Researcher: How does a nanobody grip a helical surface where acidic and basic side chains surround a few hydrophobic ones? That is the problem posed by this site on a bacterial protein annotated as Bacteriocin-protection, YdeI or OmpD-Associated.

The target sequence, possibly a single domain, is: MNEPGLEQVRAAKADGRWDNANTASELNVPEDFLAALEDNPEAKRFFDTLNKSSRYVIAHELTNAKKTVTRKKRFNKFLNMLLRGAKP

The starting nanobody is: QVQLQESGGGLVQAGGSLKLSCTASGLISYIATMGWFRQIARKKREFVASIETESGTTNYLDSVKGRFIISRDDAKNTLYLQMNSLKPEDTAVYYCAAIVLREIGYRIGGPIYWGQGTQVTVSS

Co-folded model of the target and the binder:
């Protein structure tokens, strides 16, 4: 038997009602980068300390990379910055 | 898919030197960055040094700058950490790490790989 409250939380996240301080049309950090952070606890801890503007830099640069080779270089750059504790 | 084997740890007196090695094998062409981390007793693992495989760009923890030198021998697929002017505070288990980046469709993924660690002990 599913809990009704759990379904409401999932629905809120799915339709953007979950508060992440973003409004409609705001860029989010790509899912593959978030997944890489879950495999890198040191980078994840530092990422969690970043403000919105620093997170936006990562999201913008990864989303707007036109070539896959460029996106991979930016991905590596940001992951390494977070691993060493450097702000983007 | 990537295996890392560290060597070169040991006991050394303060002011001494050690050179750590880490040999990578397996699908090494996907390694984007290699690095050294250390775990001091009862503390979280901390970044020590890194080198990007394409650019050769290096980065160092501030407390080791000027004392530690990271380098890579591409022909041997081996990462080195030359540790000079060692202090008791450098006592830790040192881990080799490799960041693998693969493109799977549009997504980028791949795990970070860790070596087993090698103990460095600096006596006063």

Modeller: It has to cover the hydrophobic groups without stranding the polar ones. Every structure and outcome here is computed, and none is measured. Numbering runs sequentially along each chain, without an antibody scheme.

At the start, the binder's CDR3 loop lies against target Arg71, Lys72 and Phe75, its CDR1 hydrogen-bonds to target Asn76 and Asn80, and its framework meets target Glu42, Leu83 and Arg84. Each step edits the binder and is compared with the parent, the best design so far.

Researcher: What does Ile99Phe in CDR3 do?

Modeller: It is predicted to destabilize the complex severely. Ile99 rests against target Leu83, whereas the Phe variant has no reliable docked arrangement. The ring is hydrophobic too, so its size or shape may be the trouble.

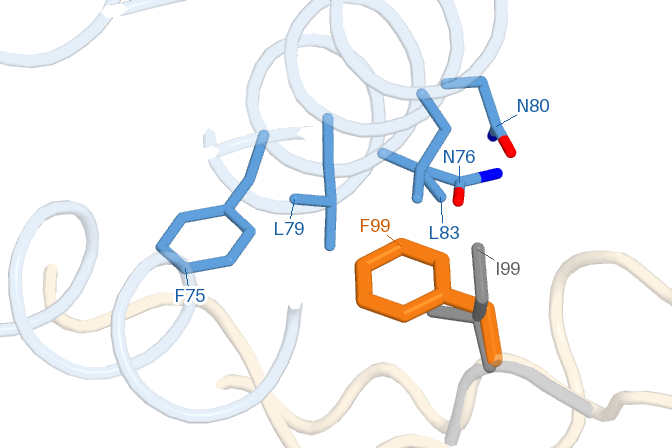
Ile99Phe overlaid on the parent's pose near target Phe75, Leu79 and Leu83, with the old side chain gray, the new one orange and target residues blue. These views use one predicted model apiece and draw its polar contacts as dashes; the text follows the consensus of the predictions, so the two can differ.

Researcher: And Glu103Gln, further along that loop?

Modeller: That variant is expected to be a stronger binder, and it becomes the parent. Glu103 lies against target Thr68 and Lys72. Gln gives up the Lys72 contact but hydrogen-bonds to the Thr68 backbone. Its amide can donate a hydrogen bond where a carboxylate cannot, which may explain the gain.

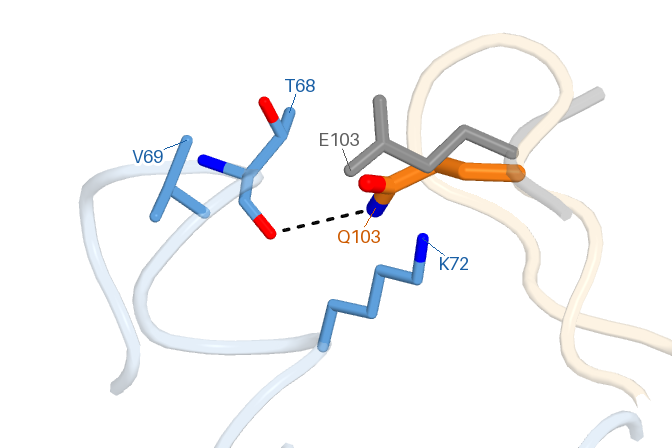
Glu103Gln beside target Thr68, Val69 and Lys72.

Researcher: How does Leu101Ser, also in CDR3, fare?

Modeller: A much weaker binder is expected. Leu101 nestles among target Lys72, Phe75 and Asn76, and with Ser the docking becomes uncertain. A short polar side chain probably cannot cover the Phe75 ring as Leu does.

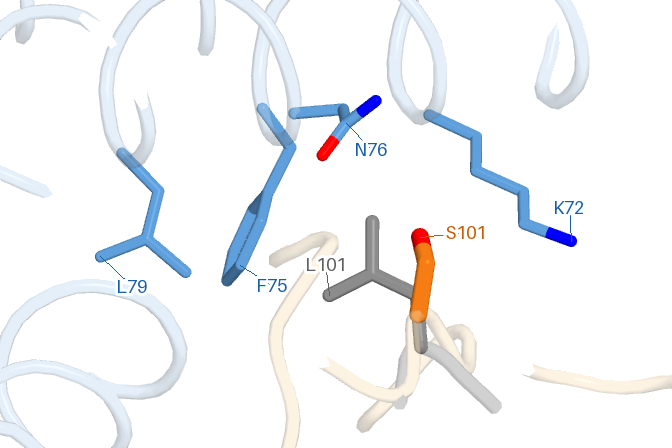
Leu101Ser overlaid on the parent's pose near target Lys72, Phe75 and Asn76.

Researcher: What about Arg107Tyr in the same loop?

Modeller: The prediction is a strongly destabilized complex. Arg107 only grazes target Asp32 and Arg71, yet the Tyr variant finds no dependable placement. Such light contacts explain little, though a positive charge near Asp32 could help at a distance.

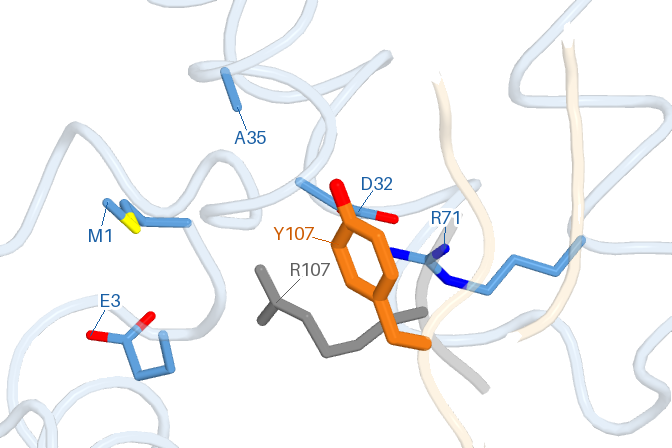
Arg107Tyr near target Asp32, Ala35 and Arg71.

Researcher: What comes of Ile112Thr, toward the end of CDR3?

Modeller: It is predicted to stabilize the complex greatly, and it joins Gln103 in the parent. Ile112 leans on target Asn40 and Leu83. Thr keeps the branched shape and hydrogen-bonds to Asn40, plausibly a better match for that polar loop residue.

Elsewhere, binder Ser50 gains a hydrogen bond to target Asn80, binder Phe47 reaches target Leu83, and binder Arg45 makes a backbone hydrogen bond to the target's own Arg45. Some packing by binder Thr33, Ile99 and Leu101 is lost, so the gain may reflect a wider resettling.

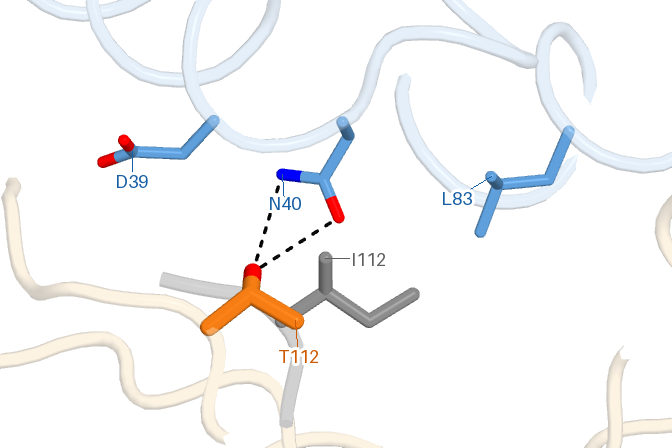
Ile112Thr beside target Asp39, Asn40 and Leu83.

Researcher: And Gly110Leu, two positions back?

Modeller: Expect a far weaker binder. Gly110 just brushes target Asp39, and the Leu variant has no trustworthy binding geometry. Glycine allows backbone angles that other residues resist, so the loop may depend on it for its shape.

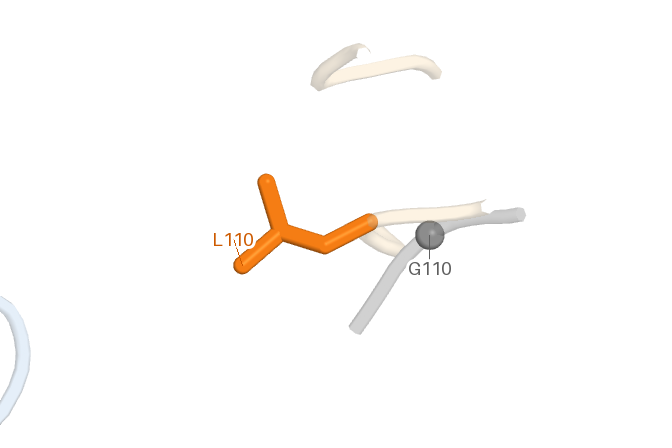
Gly110Leu overlaid on the parent's pose, with no target residue close enough to be drawn.

Researcher: What does Thr112Lys do?

Modeller: It is predicted to destabilize the complex sharply. Thr112 hydrogen-bonds to target Asn40, while Lys leaves the docking unresolved. Although target Asp39 is nearby, a long charged chain seems a poor substitute for a compact hydroxyl.

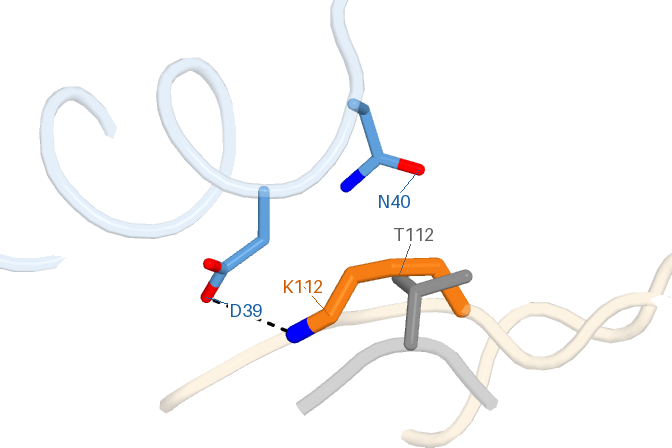
Thr112Lys near target Asp39 and Asn40.

Researcher: How about Glu52His in CDR2?

Modeller: This is expected to be a much weaker binder. Glu52 sits against target Asn80, and no convincing complex emerges with His. A rigid ring may fit badly where a flexible chain can adapt.

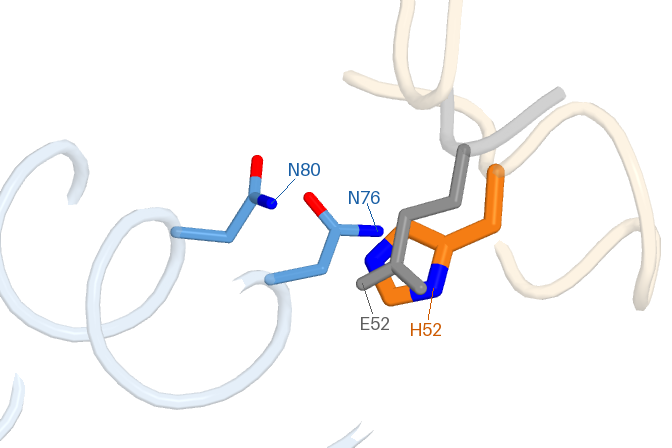
Glu52His near target Asn76 and Asn80.

Researcher: What happens with Gly110Tyr?

Modeller: The complex is predicted to be heavily destabilized. Where Gly hardly meets target Asp39, Tyr contacts target Ala36, Phe75 and Leu79 and makes backbone hydrogen bonds to Asp39 and Asn40. But the binder shifts. Its Thr33 and Ile99 gain packing, while Thr33 loses its bond to target Asn76 and framework Phe37 and Lys44 lose contacts. As with Leu, added bulk seems incompatible with the parent's fit.

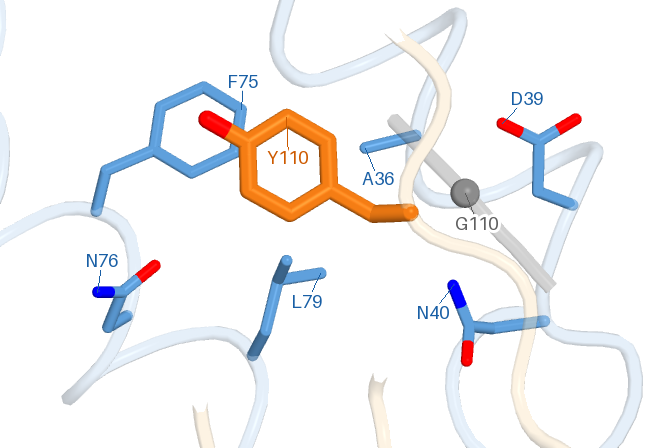
Gly110Tyr near target Ala36, Asn40, Phe75 and Leu79, with the old binder overlaid on the new pose.

Researcher: And Arg107Tyr, now on the parent carrying Thr112?

Modeller: Again, a far weaker binder is expected. In this parent, Arg107 forms a salt bridge with target Glu31 and touches Asp32. Tyr keeps only the Asp32 contact, and binder Thr33 gains packing against target Asn80. A neutral ring apparently suits this acidic patch poorly.

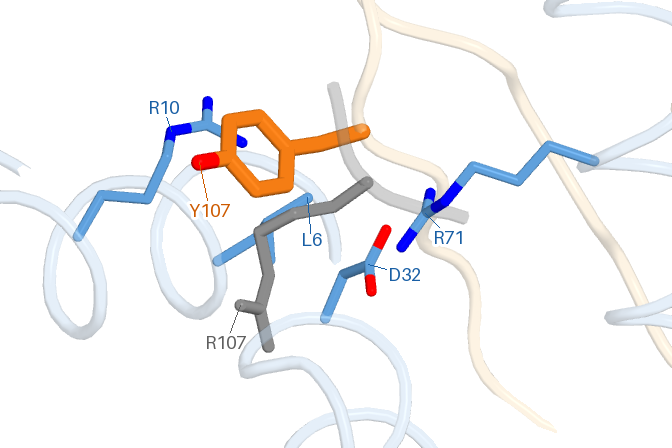
Arg107Tyr near target Asp32 and Arg71, with the old binder overlaid on the new pose.

Researcher: What does Ile99Leu give?

Modeller: It gives a large predicted destabilization. Ile99 now only skims target Asn40, Leu79 and Leu83. Leu presses against Leu79, but the new contacts that binder Arg45, Phe47 and Ser50 made when Thr112 arrived disappear. Moving the side chain's branch point may be enough to unsettle the wider interface.

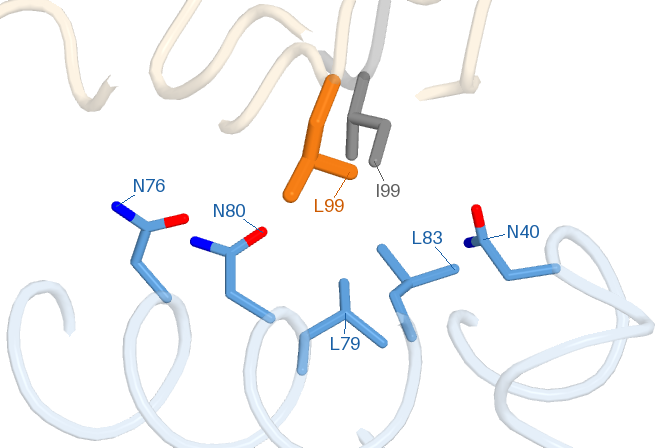
Ile99Leu among target Asn40, Leu79 and Leu83.

Researcher: How does Thr112Ser compare?

Modeller: It is expected to be a weaker binder. Ser keeps the hydrogen bond to target Asn40, and binder Thr33 and Ile99 gain packing. However, binder Ser50 and Asn59 lose their hydrogen bonds to target Asn80 and Arg84, respectively. Thr's methyl group may help hold the arrangement that supports them.

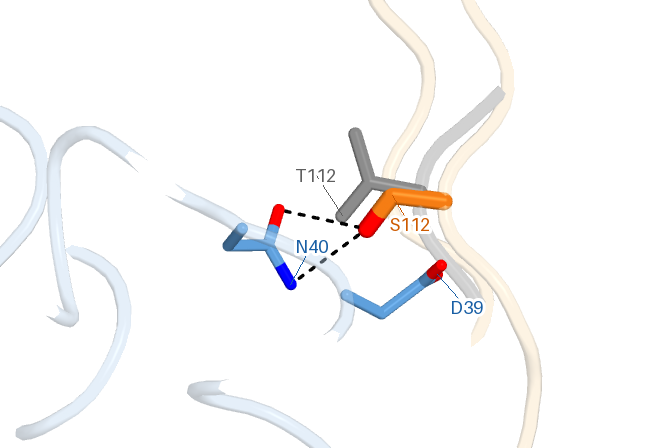
Thr112Ser beside target Asp39 and Asn40, with the old binder overlaid on the new pose.

Researcher: What about Asn59Tyr in CDR2?

Modeller: That edit is predicted to destabilize the complex greatly. Asn59 both touches and hydrogen-bonds to target Arg84, whereas Tyr only touches it. The binder also loses its Ser50 bond to target Asn80, its Phe47 contact with Leu83 and its Arg107 salt bridge. The small amide probably fits this polar network in a way the ring cannot.

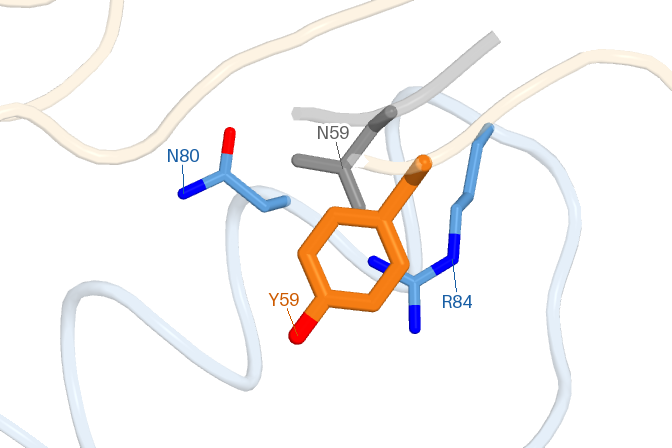
Asn59Tyr beside target Asn80 and Arg84.

Researcher: And Ile99Val?

Modeller: A much weaker binder is expected here. Val makes the same faint contacts as Ile with target Asn40, Leu79 and Leu83, so these do not explain the drop. Further away, binder Ser50 and Asn59 lose their bonds to target Asn80 and Arg84. Taken with Phe and Leu, this suggests that Ile's exact shape supports the binding loop.

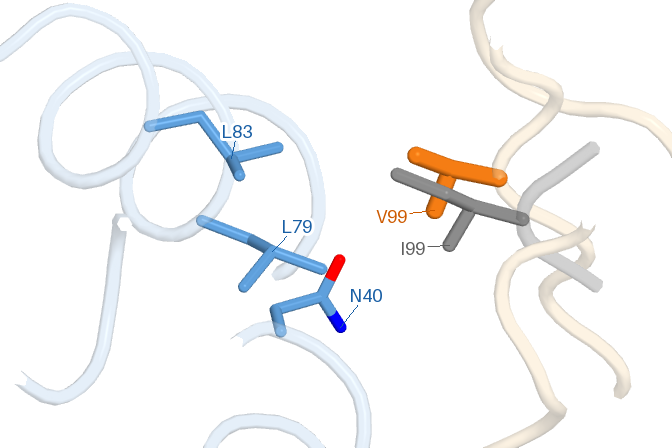
Ile99Val near target Asn40, Leu79 and Leu83.

Researcher: What follows from Arg107Lys?

Modeller: Predicted stability is about the same, so the parent keeps Arg. Lys retains the contact with target Asp32 but lacks the salt bridge to Glu31, while binder Thr112 gains a backbone hydrogen bond to target Asp39. Set beside Tyr, this suggests that a flexible, positive side chain matters more than that particular bridge.

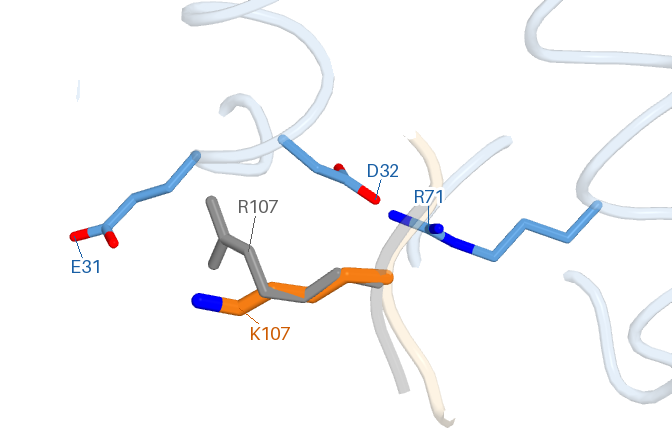
Arg107Lys near target Glu31, Asp32 and Arg71.

Researcher: How does Tyr30Asp in CDR1 fare?

Modeller: It is expected to be a stronger binder, and the edit is carried forward. Neither Tyr nor Asp has a lasting target contact, so the effect looks indirect. Binder Ala32 gains a backbone hydrogen bond to target Asn76, and binder Asn59 now touches and hydrogen-bonds to target Asn80, although the Arg107 salt bridge goes. CDR1 may settle differently, but the cause is unclear.

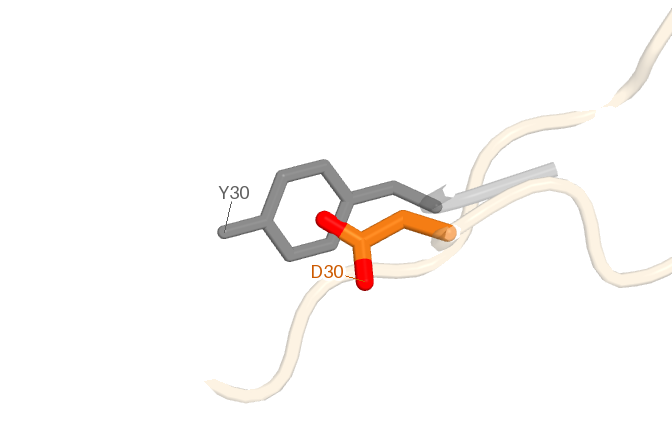
Tyr30Asp, with no target residue close enough to be drawn.

Researcher: What does Gln103Arg do?

Modeller: It leaves predicted stability essentially unchanged, and Gln stays. In this parent, Gln103 simply rests against target Thr68, without the earlier hydrogen bond. Arg also reaches Val69 and Lys72, and binder Arg45 gains packing against target Glu42, while binder Ile108 loses its contact with target Arg71. Shedding the original acid may matter more here than any single contact.

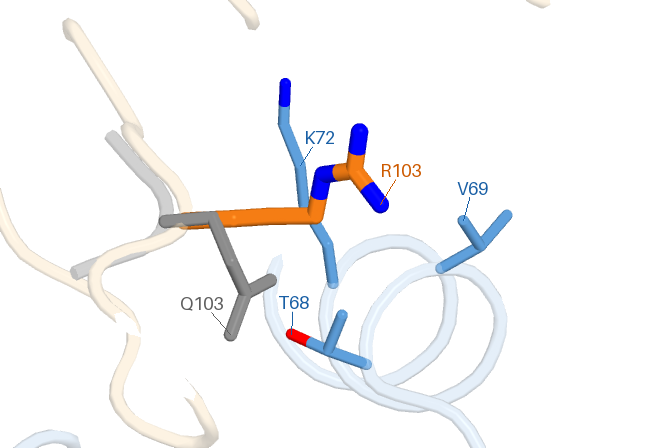
Gln103Arg beside target Thr68, Val69 and Lys72.

Researcher: And Glu52Gln?

Modeller: It is expected to bind about as well as the parent, which keeps Glu. Gln preserves the contact with target Asn80, and also touches and hydrogen-bonds to Asn76, but binder Asn59 lets go of Asn80. These changes may cancel. Given the His result, shape seems to count for more than charge at this position.

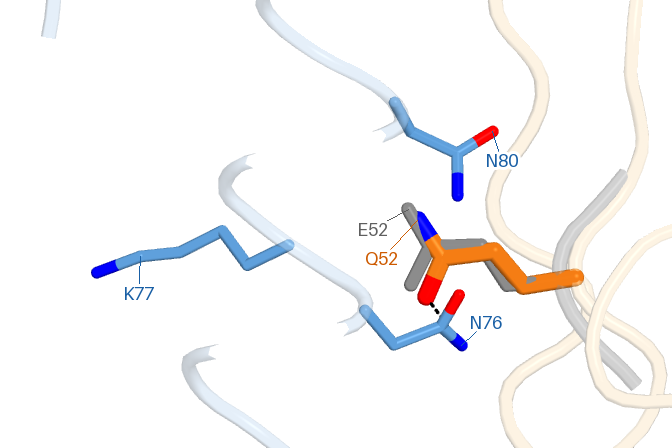
Glu52Gln near target Asn76, Lys77 and Asn80.

Researcher: Which design comes out best overall?

Modeller: It is Tyr30Asp+Glu103Gln+Ile112Thr, expected to be a much stronger binder than the start, with a confidently predicted interface.

Its sequence is: QVQLQESGGGLVQAGGSLKLSCTASGLISDIATMGWFRQIARKKREFVASIETESGTTNYLDSVKGRFIISRDDAKNTLYLQMNSLKPEDTAVYYCAAIVLRQIGYRIGGPTYWGQGTQVTVSS

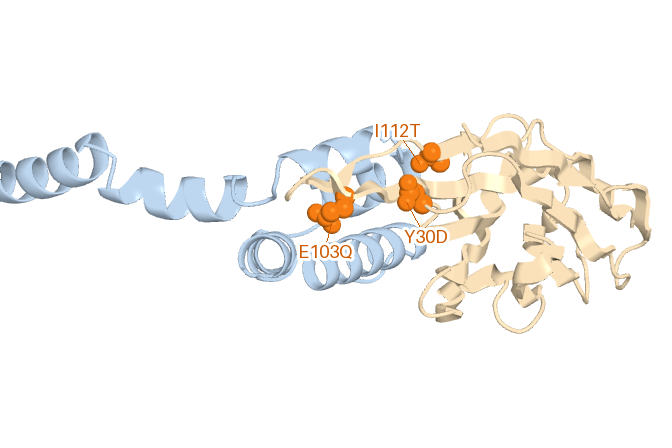
The final complex, with the target pale blue, the binder pale orange and the side chains that differ from the start as orange spheres.

Researcher: So what does this target want from a binder?

Modeller: The predictions favor hydrophobic cover bordered by well-placed hydrogen bonds. Binder Leu101 and Ile108 cover target Phe75, and binder Phe37 and Phe47 cover target Leu83. Binder Ala32, Thr33, Ser50 and Asn59 form the polar network along target Asn76, Asn80 and Arg84. Binder Tyr106 bonds to the target backbone at Leu62, Thr63 and Ala65, and binder Arg45 pairs with target Glu42. Of these binder positions, only 59 and 101 are edited, and both prefer their original residue.

Elsewhere on the binder, the predictions favor Thr at 112, with its hydroxyl facing target Asn40, along with Ile at 99 and Gly at 110. They favor Arg or Lys at 107, Gln or Arg at 103, Glu or Gln at 52, and Asp over Tyr at 30. They disfavor rings at 52, 59, 99 and 107, bulk at 110, Lys at 112 and Ser at 101. Even close substitutes at 99 and 112 are predicted to cost stability, and extra local contacts are no sure gain when hydrogen bonds elsewhere are lost.